# Mutating a minibinder against ribosomal protein L30

The target is 50S ribosomal protein L30 from Gemmatimonadota.

Target sequence: MAKKKAPEPQKIAIKQIRSGIGRPTKHRRTLEALGIKRHQQTVIHNDTPAIRGMINQISHLVEVSEVEE

Starting binder, the first reference: SMTARELINEAFDLIREYLGEEAADDLRDYKDDLLEHAGNITVDDGELVYDEVASTISGWAEEKGKDDPAKLAALKRRMRALVDRFVAEN

Computed backbone of the complex, before any changes:
Amino acid sequence: MAKKKAPEPQKIAIKQIRSGIGRPTKHRRTLEALGIKRHQQTVIHNDTPAIRGMINQISHLVEVSEVEE
Amino acid sequence: SMTARELINEAFDLIREYLGEEAADDLRDYKDDLLEHAGNITVDDGELVYDEVASTISGWAEEKGKDDPAKLAALKRRMRALVDRFVAEN
Repeated sequence: MAKKKAPEPQKIAIKQIRSGIGRPTKHRRTLEALGIKRHQQTVIHNDTPAIRGMINQISHLVEVSEVEE
Repeated sequence: SMTARELINEAFDLIREYLGEEAADDLRDYKDDLLEHAGNITVDDGELVYDEVASTISGWAEEKGKDDPAKLAALKRRMRALVDRFVAEN
């Protein structure tokens, strides 16, 4: 399958820098779906289009960086 | 009745009381962010307010090596009571 020939998936670190409190429910649910529960919590995910789409919805609440492996 | 701004201010007064000036300073941006959006906070948000604030307190204490269990439990009990008062009054 073509995906198995790609380089190893990149990981990204997503850190909450602004609260979900007082924000639209959709944004709060996106934070929750990413597994983010508190101020300055960092979670690690594969850098996929689905994850990037979620980040784009809440780009004002999170800080994104690449994970060095 | 208690406003969302009063809830936030009292919550952070408790943080300063129990965890000291370092915690208050480190979490000032968090407090300011909550105050900026206080007008959007309703009683439906009560559980989220408690959960996020309590988790943030625990995270800060662990990172700083200041996670005295009894002190944190007392702070969290007062945070729960504060949020419950906000919900009951609105």

All structures and mutation effects here are computed predictions, not measurements.

## Glycine 59 to histidine

Changing binder glycine 59 to histidine is expected to enhance affinity. On helix 3, glycine hardly reaches target Arg38, whereas histidine rests against it and forms a hydrogen bond, a likely source of the gain. This mutant becomes the reference.

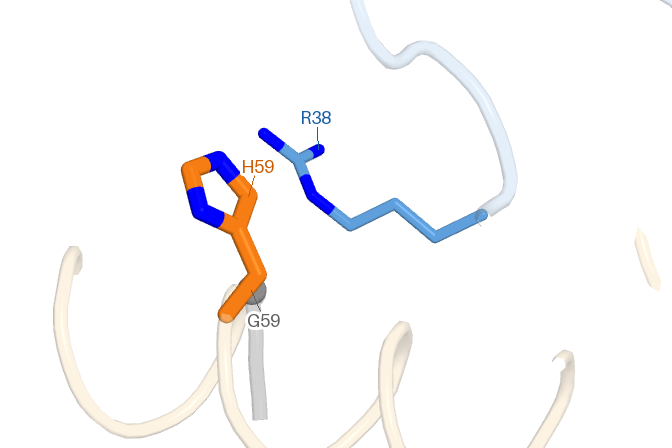
Glycine 59 to histidine beside target Arg38, with the old residue gray, the new orange and the target blue. Throughout, dashed lines are the polar contacts of just the one model drawn; the text follows the consensus of the predictions, so the two can differ.

## Leucine 34 to isoleucine, glutamate 52 to aspartate

Computed binding drops sharply. Ile34 keeps leucine's contact with target Ile21 and adds Ser19. The shorter Asp52 still hydrogen-bonds to target Ser19 but loses Gln16 and Arg38. Reach may matter, though neither mutation is isolated.

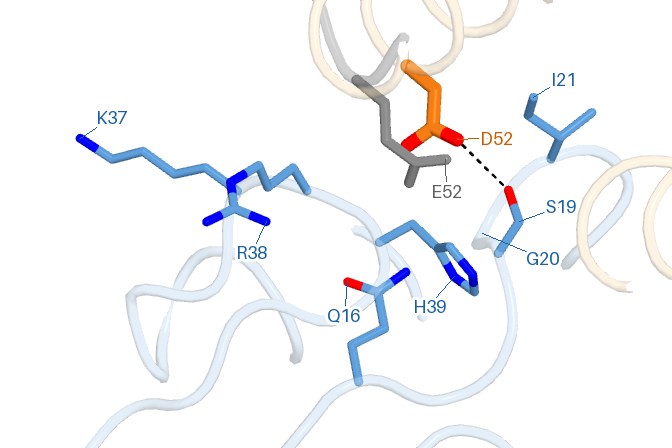
Glutamate 52 to aspartate near target Gln16, Ser19 and Arg38.

## Aspartate 33 to arginine

This charge reversal is strongly disfavored by the calculation. Asp33, on helix 2, forms salt bridges with target Arg18 and Arg23 and hydrogen-bonds to the Ser19 backbone. Arginine forfeits all of these and probably repels nearby Arg18, which also loses its bridge to binder Glu36.

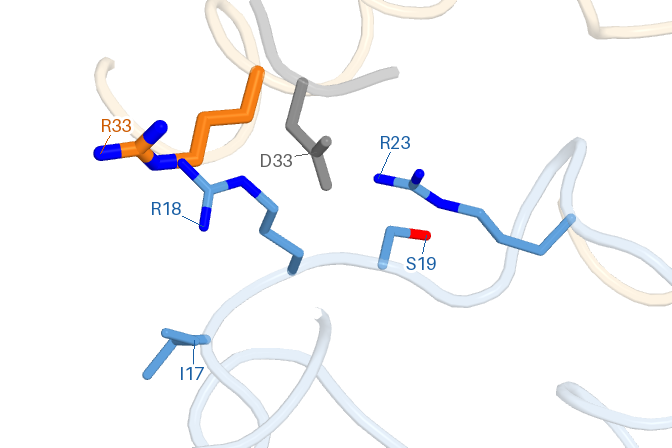
Aspartate 33 to arginine near target Arg18, Ser19 and Arg23.

## Aspartate 33 to glutamate, histidine 59 to tyrosine

The mutant underperforms in silico. Glu33 retains the salt bridge to target Arg23 but not to Arg18, while Tyr59 touches target Arg38 without histidine's hydrogen bond. Either loss could be responsible.

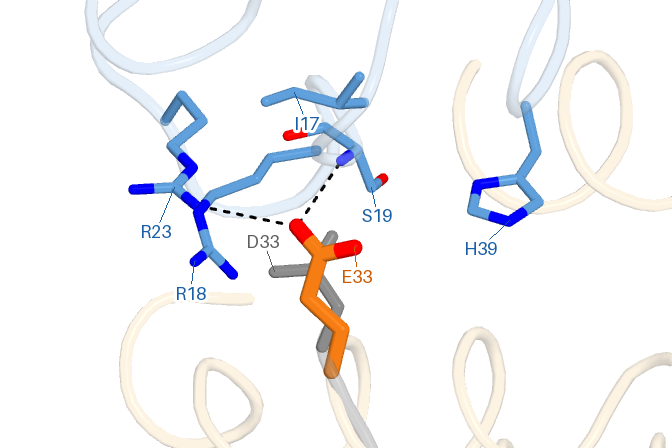
Aspartate 33 to glutamate, with target Arg18, Ser19 and Arg23.

## Tyrosine 30 to histidine, histidine 37 to tyrosine

These helix 2 mutations are expected to reduce affinity greatly. His30 still meets target His39, and Tyr37 keeps target Arg23, adding a hydrogen bond to it and contact with Gly22. The cost may lie elsewhere: binder Asp33 loses its bridge to target Arg23, and binder Glu52 loses target Gln16 and Arg38.

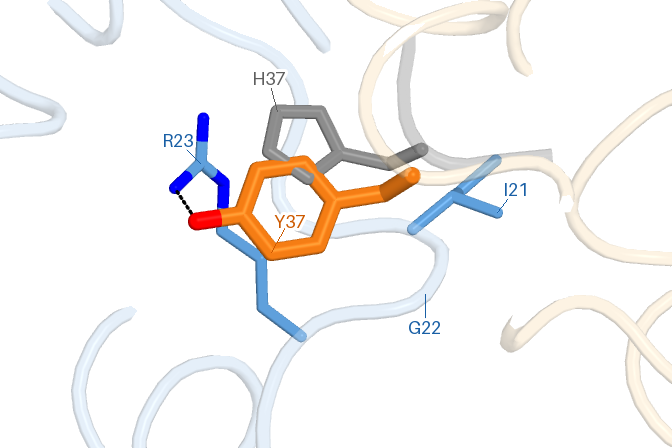
Histidine 37 to tyrosine beside target Gly22 and Arg23.

## Leucine 48 to aspartate, histidine 59 to aspartate

Computed binding goes down. Leu48, on helix 3, lies against target Ile21 and Arg28. Aspartate gives up both and sits near target Glu32, where repulsion is likely. A new salt bridge from Asp59 to target Arg38 apparently cannot compensate.

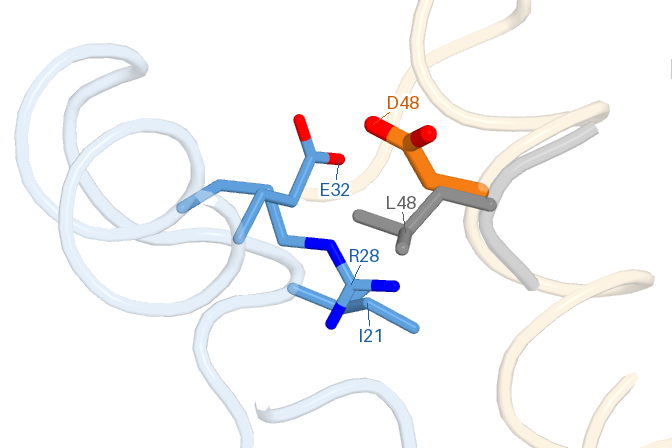
Leucine 48 to aspartate among target Ile21, Arg28 and Glu32.

## Aspartate 33 to arginine, leucine 48 to phenylalanine

In silico, this pair underperforms by a wide margin. Phe48 preserves leucine's contacts and adds target Gly20. Arg33 touches target Arg18 but lacks aspartate's polar bonds and, given its effect alone, is the likelier cause.

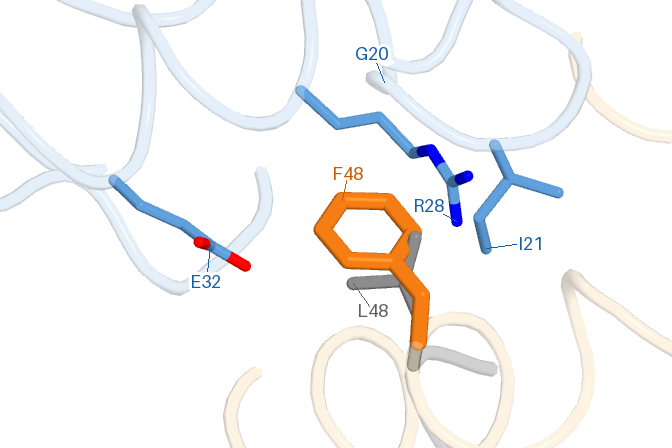
Leucine 48 to phenylalanine near target Gly20, Ile21 and Arg28.

## Leucine 34 to phenylalanine, glutamate 52 to aspartate

The calculation heavily disfavors this mutant. In the reference, Leu34 touches target Ile21 and Glu52 hydrogen-bonds to target Gln16 and Ser19. The mutant's placement is too uncertain to read new contacts, although Asp52 again accompanies a large decline.

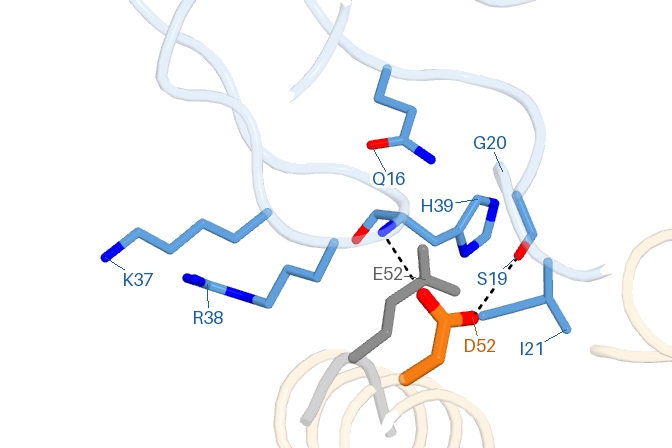
Glutamate 52 to aspartate, with target Gln16, Ser19 and Ile21.

## Threonine 56 to valine, histidine 59 to aspartate

Together these are expected to reduce affinity. Val56 still touches target His39 but lacks the hydroxyl that bonds to its backbone. Asp59 only grazes target Arg38 this time, and binder Glu52 loses target Gln16 and Arg38. Helix 3 seems less well anchored.

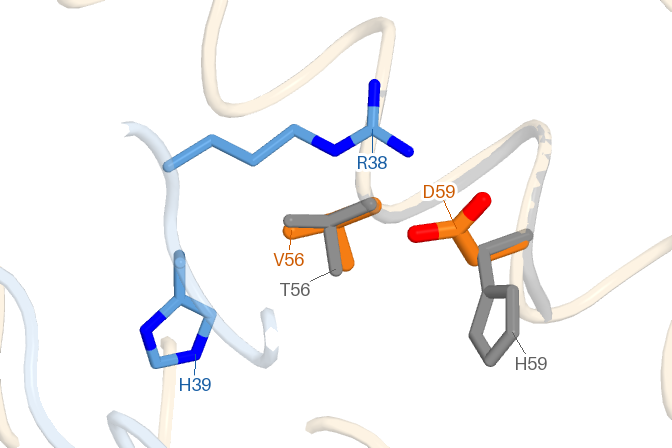
Threonine 56 to valine and histidine 59 to aspartate near target Arg38 and His39, with the old binder overlaid on the new pose.

## Aspartate 33 to methionine

Methionine underperforms in silico. It touches target Arg18, Ser19 and His39 but replaces none of aspartate's polar bonds, and binder Glu36 loses its bridge to target Arg18. The decline is milder than with arginine, perhaps because a neutral side chain avoids repulsion.

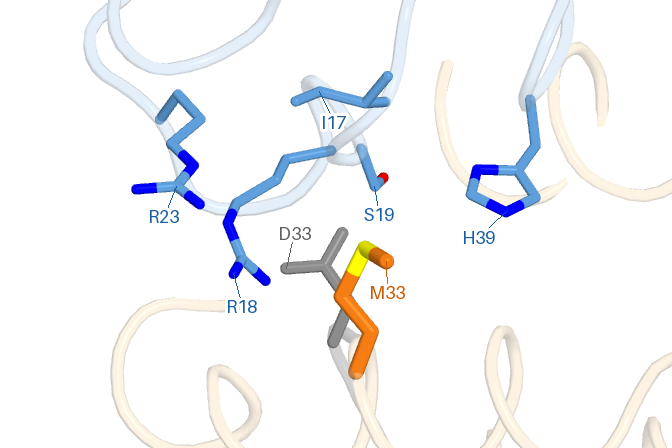
Aspartate 33 to methionine beside target Arg18, Ser19 and His39.

## Histidine 59 to asparagine, aspartate 84 to glutamate

Computed binding is essentially unchanged. Asn59 reproduces histidine's contact and hydrogen bond with target Arg38, suggesting the ring is dispensable. Position 84, on helix 4, has no consistent target contact with either residue. The reference keeps His59 and Asp84.

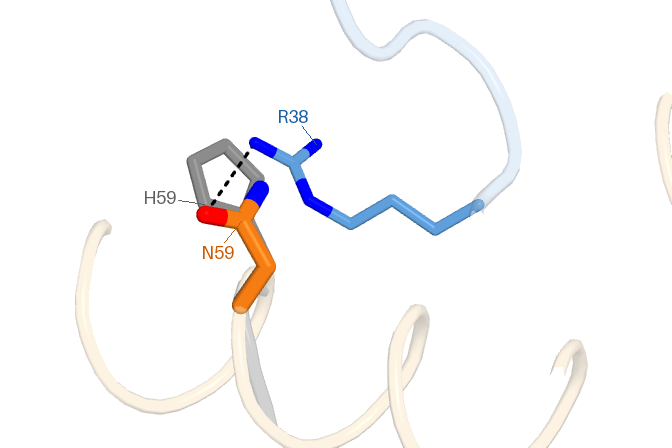
Histidine 59 to asparagine beside target Arg38.

## Valine 49 to phenylalanine, serine 55 to alanine

The calculation favors this helix 3 pair. Phe49 meets target Ile21 as valine does, but offers more hydrophobic surface. Ser55 leans on target Arg38, whereas alanine only brushes it and neighboring Lys37. Binder Asp29 also gains hydrogen bonds to target His39 and Gln40. Neither mutation can be credited alone, and both enter the reference.

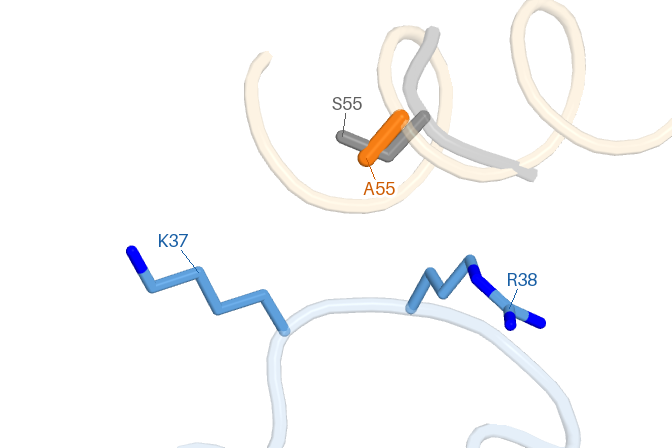
Serine 55 to alanine near target Lys37 and Arg38.

## Histidine 37 to glutamine, leucine 48 to alanine

This mutant outperforms the reference in silico and replaces it. Gln37 stays against target Arg23 without histidine's hydrogen bond. Ala48 keeps target Arg28, but both it and binder Glu52 lose target Ile21. Since contacts are only lost, they do not explain the gain.

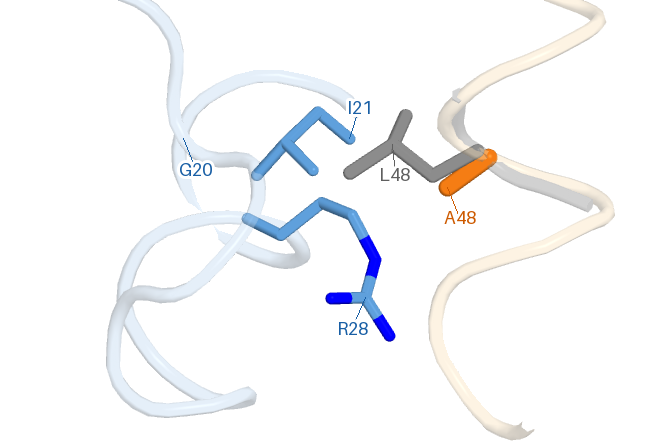
Leucine 48 to alanine near target Ile21 and Arg28.

## Tyrosine 30 to leucine, isoleucine 41 to histidine

Computed binding falls steeply. Leu30 still touches target His39, but in the binder loop, His41 gives up isoleucine's contact with target Ile21, and binder Asn40 leaves target Gly22. Lost hydrophobic cover is a plausible cause, though removing tyrosine may contribute.

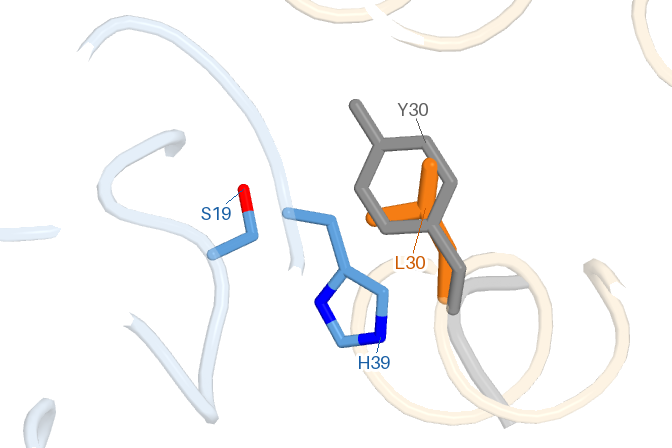
Tyrosine 30 to leucine beside target Ser19 and His39.

## Alanine 55 to glutamine

The calculation is largely indifferent to this mutation. Alanine skims target Lys37 and Arg38, while the longer glutamine settles against Lys37 with no evident benefit. Ala55 stays in the reference.

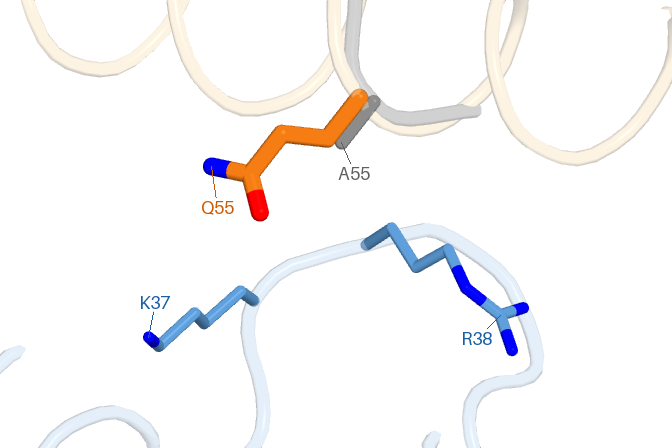
Alanine 55 to glutamine, with target Lys37 and Arg38.

## Aspartate 29 to histidine, glutamate 52 to glutamine

Replacing both acids is expected to reduce affinity substantially. His29, on helix 2, loses the hydrogen bonds to target His39 and Gln40. Gln52 keeps target Ser19 and Arg38 but loses Gln16. Missing bonds and less negative charge against a basic surface may both contribute.

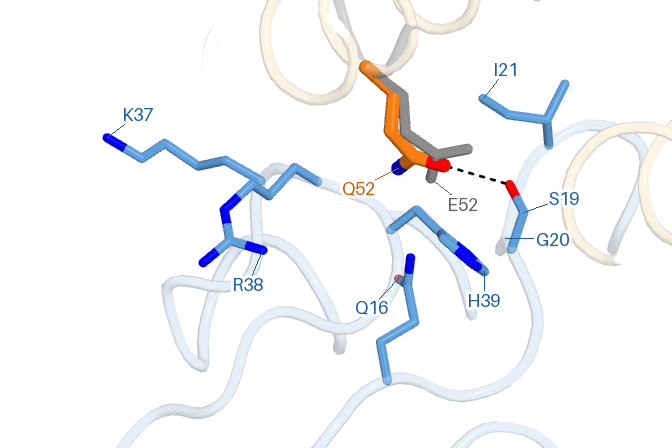
Glutamate 52 to glutamine near target Gln16, Ser19 and Arg38.

## The final reference

The best design carries glycine 59 to histidine, valine 49 to phenylalanine, serine 55 to alanine, histidine 37 to glutamine and leucine 48 to alanine. It far outperforms the start in silico, with a confidently predicted interface.

Final sequence: SMTARELINEAFDLIREYLGEEAADDLRDYKDDLLEQAGNITVDDGEAFYDEVAATISHWAEEKGKDDPAKLAALKRRMRALVDRFVAEN

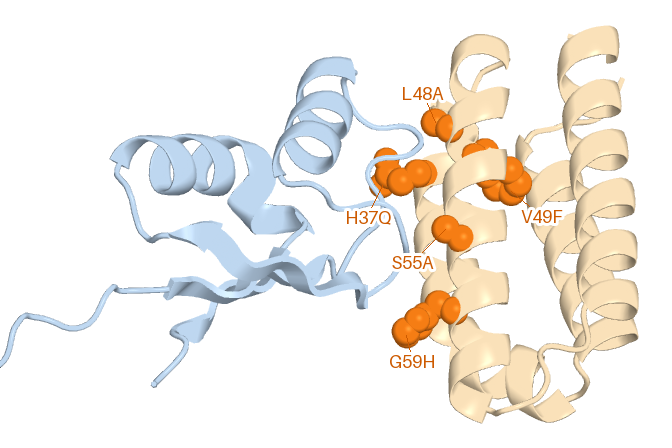
The final complex, with the target pale blue, the binder pale orange and the mutated side chains as orange spheres.

## What this target wants

The predictions favor acidic side chains on binder helices 2 and 3, facing the target's arginines. Asp33 has the clearest support and finally pairs with target Arg23, while binder Glu36 and Asp45 bridge to target Arg18 and Arg28 respectively. Paired mutations also support Glu52, long enough to reach target Gln16, and Asp29, facing target His39 and Gln40.

Around target Ile21, the favored binder places hydrophobic Leu34, Ile41 and Phe49. Binder position 59 suits histidine or asparagine, hydrogen-bonded to target Arg38, and the Thr56 hydroxyl engages the backbone of target His39. Alanine suffices at binder positions 48 and 55, as does glutamine at 37.

The predictions argue against arginine or methionine at binder position 33. Less certainly, because the mutations come in pairs, they disfavor shortening or neutralizing Glu52, replacing Tyr30 or Ile41, and putting an acid at position 48, near target Glu32.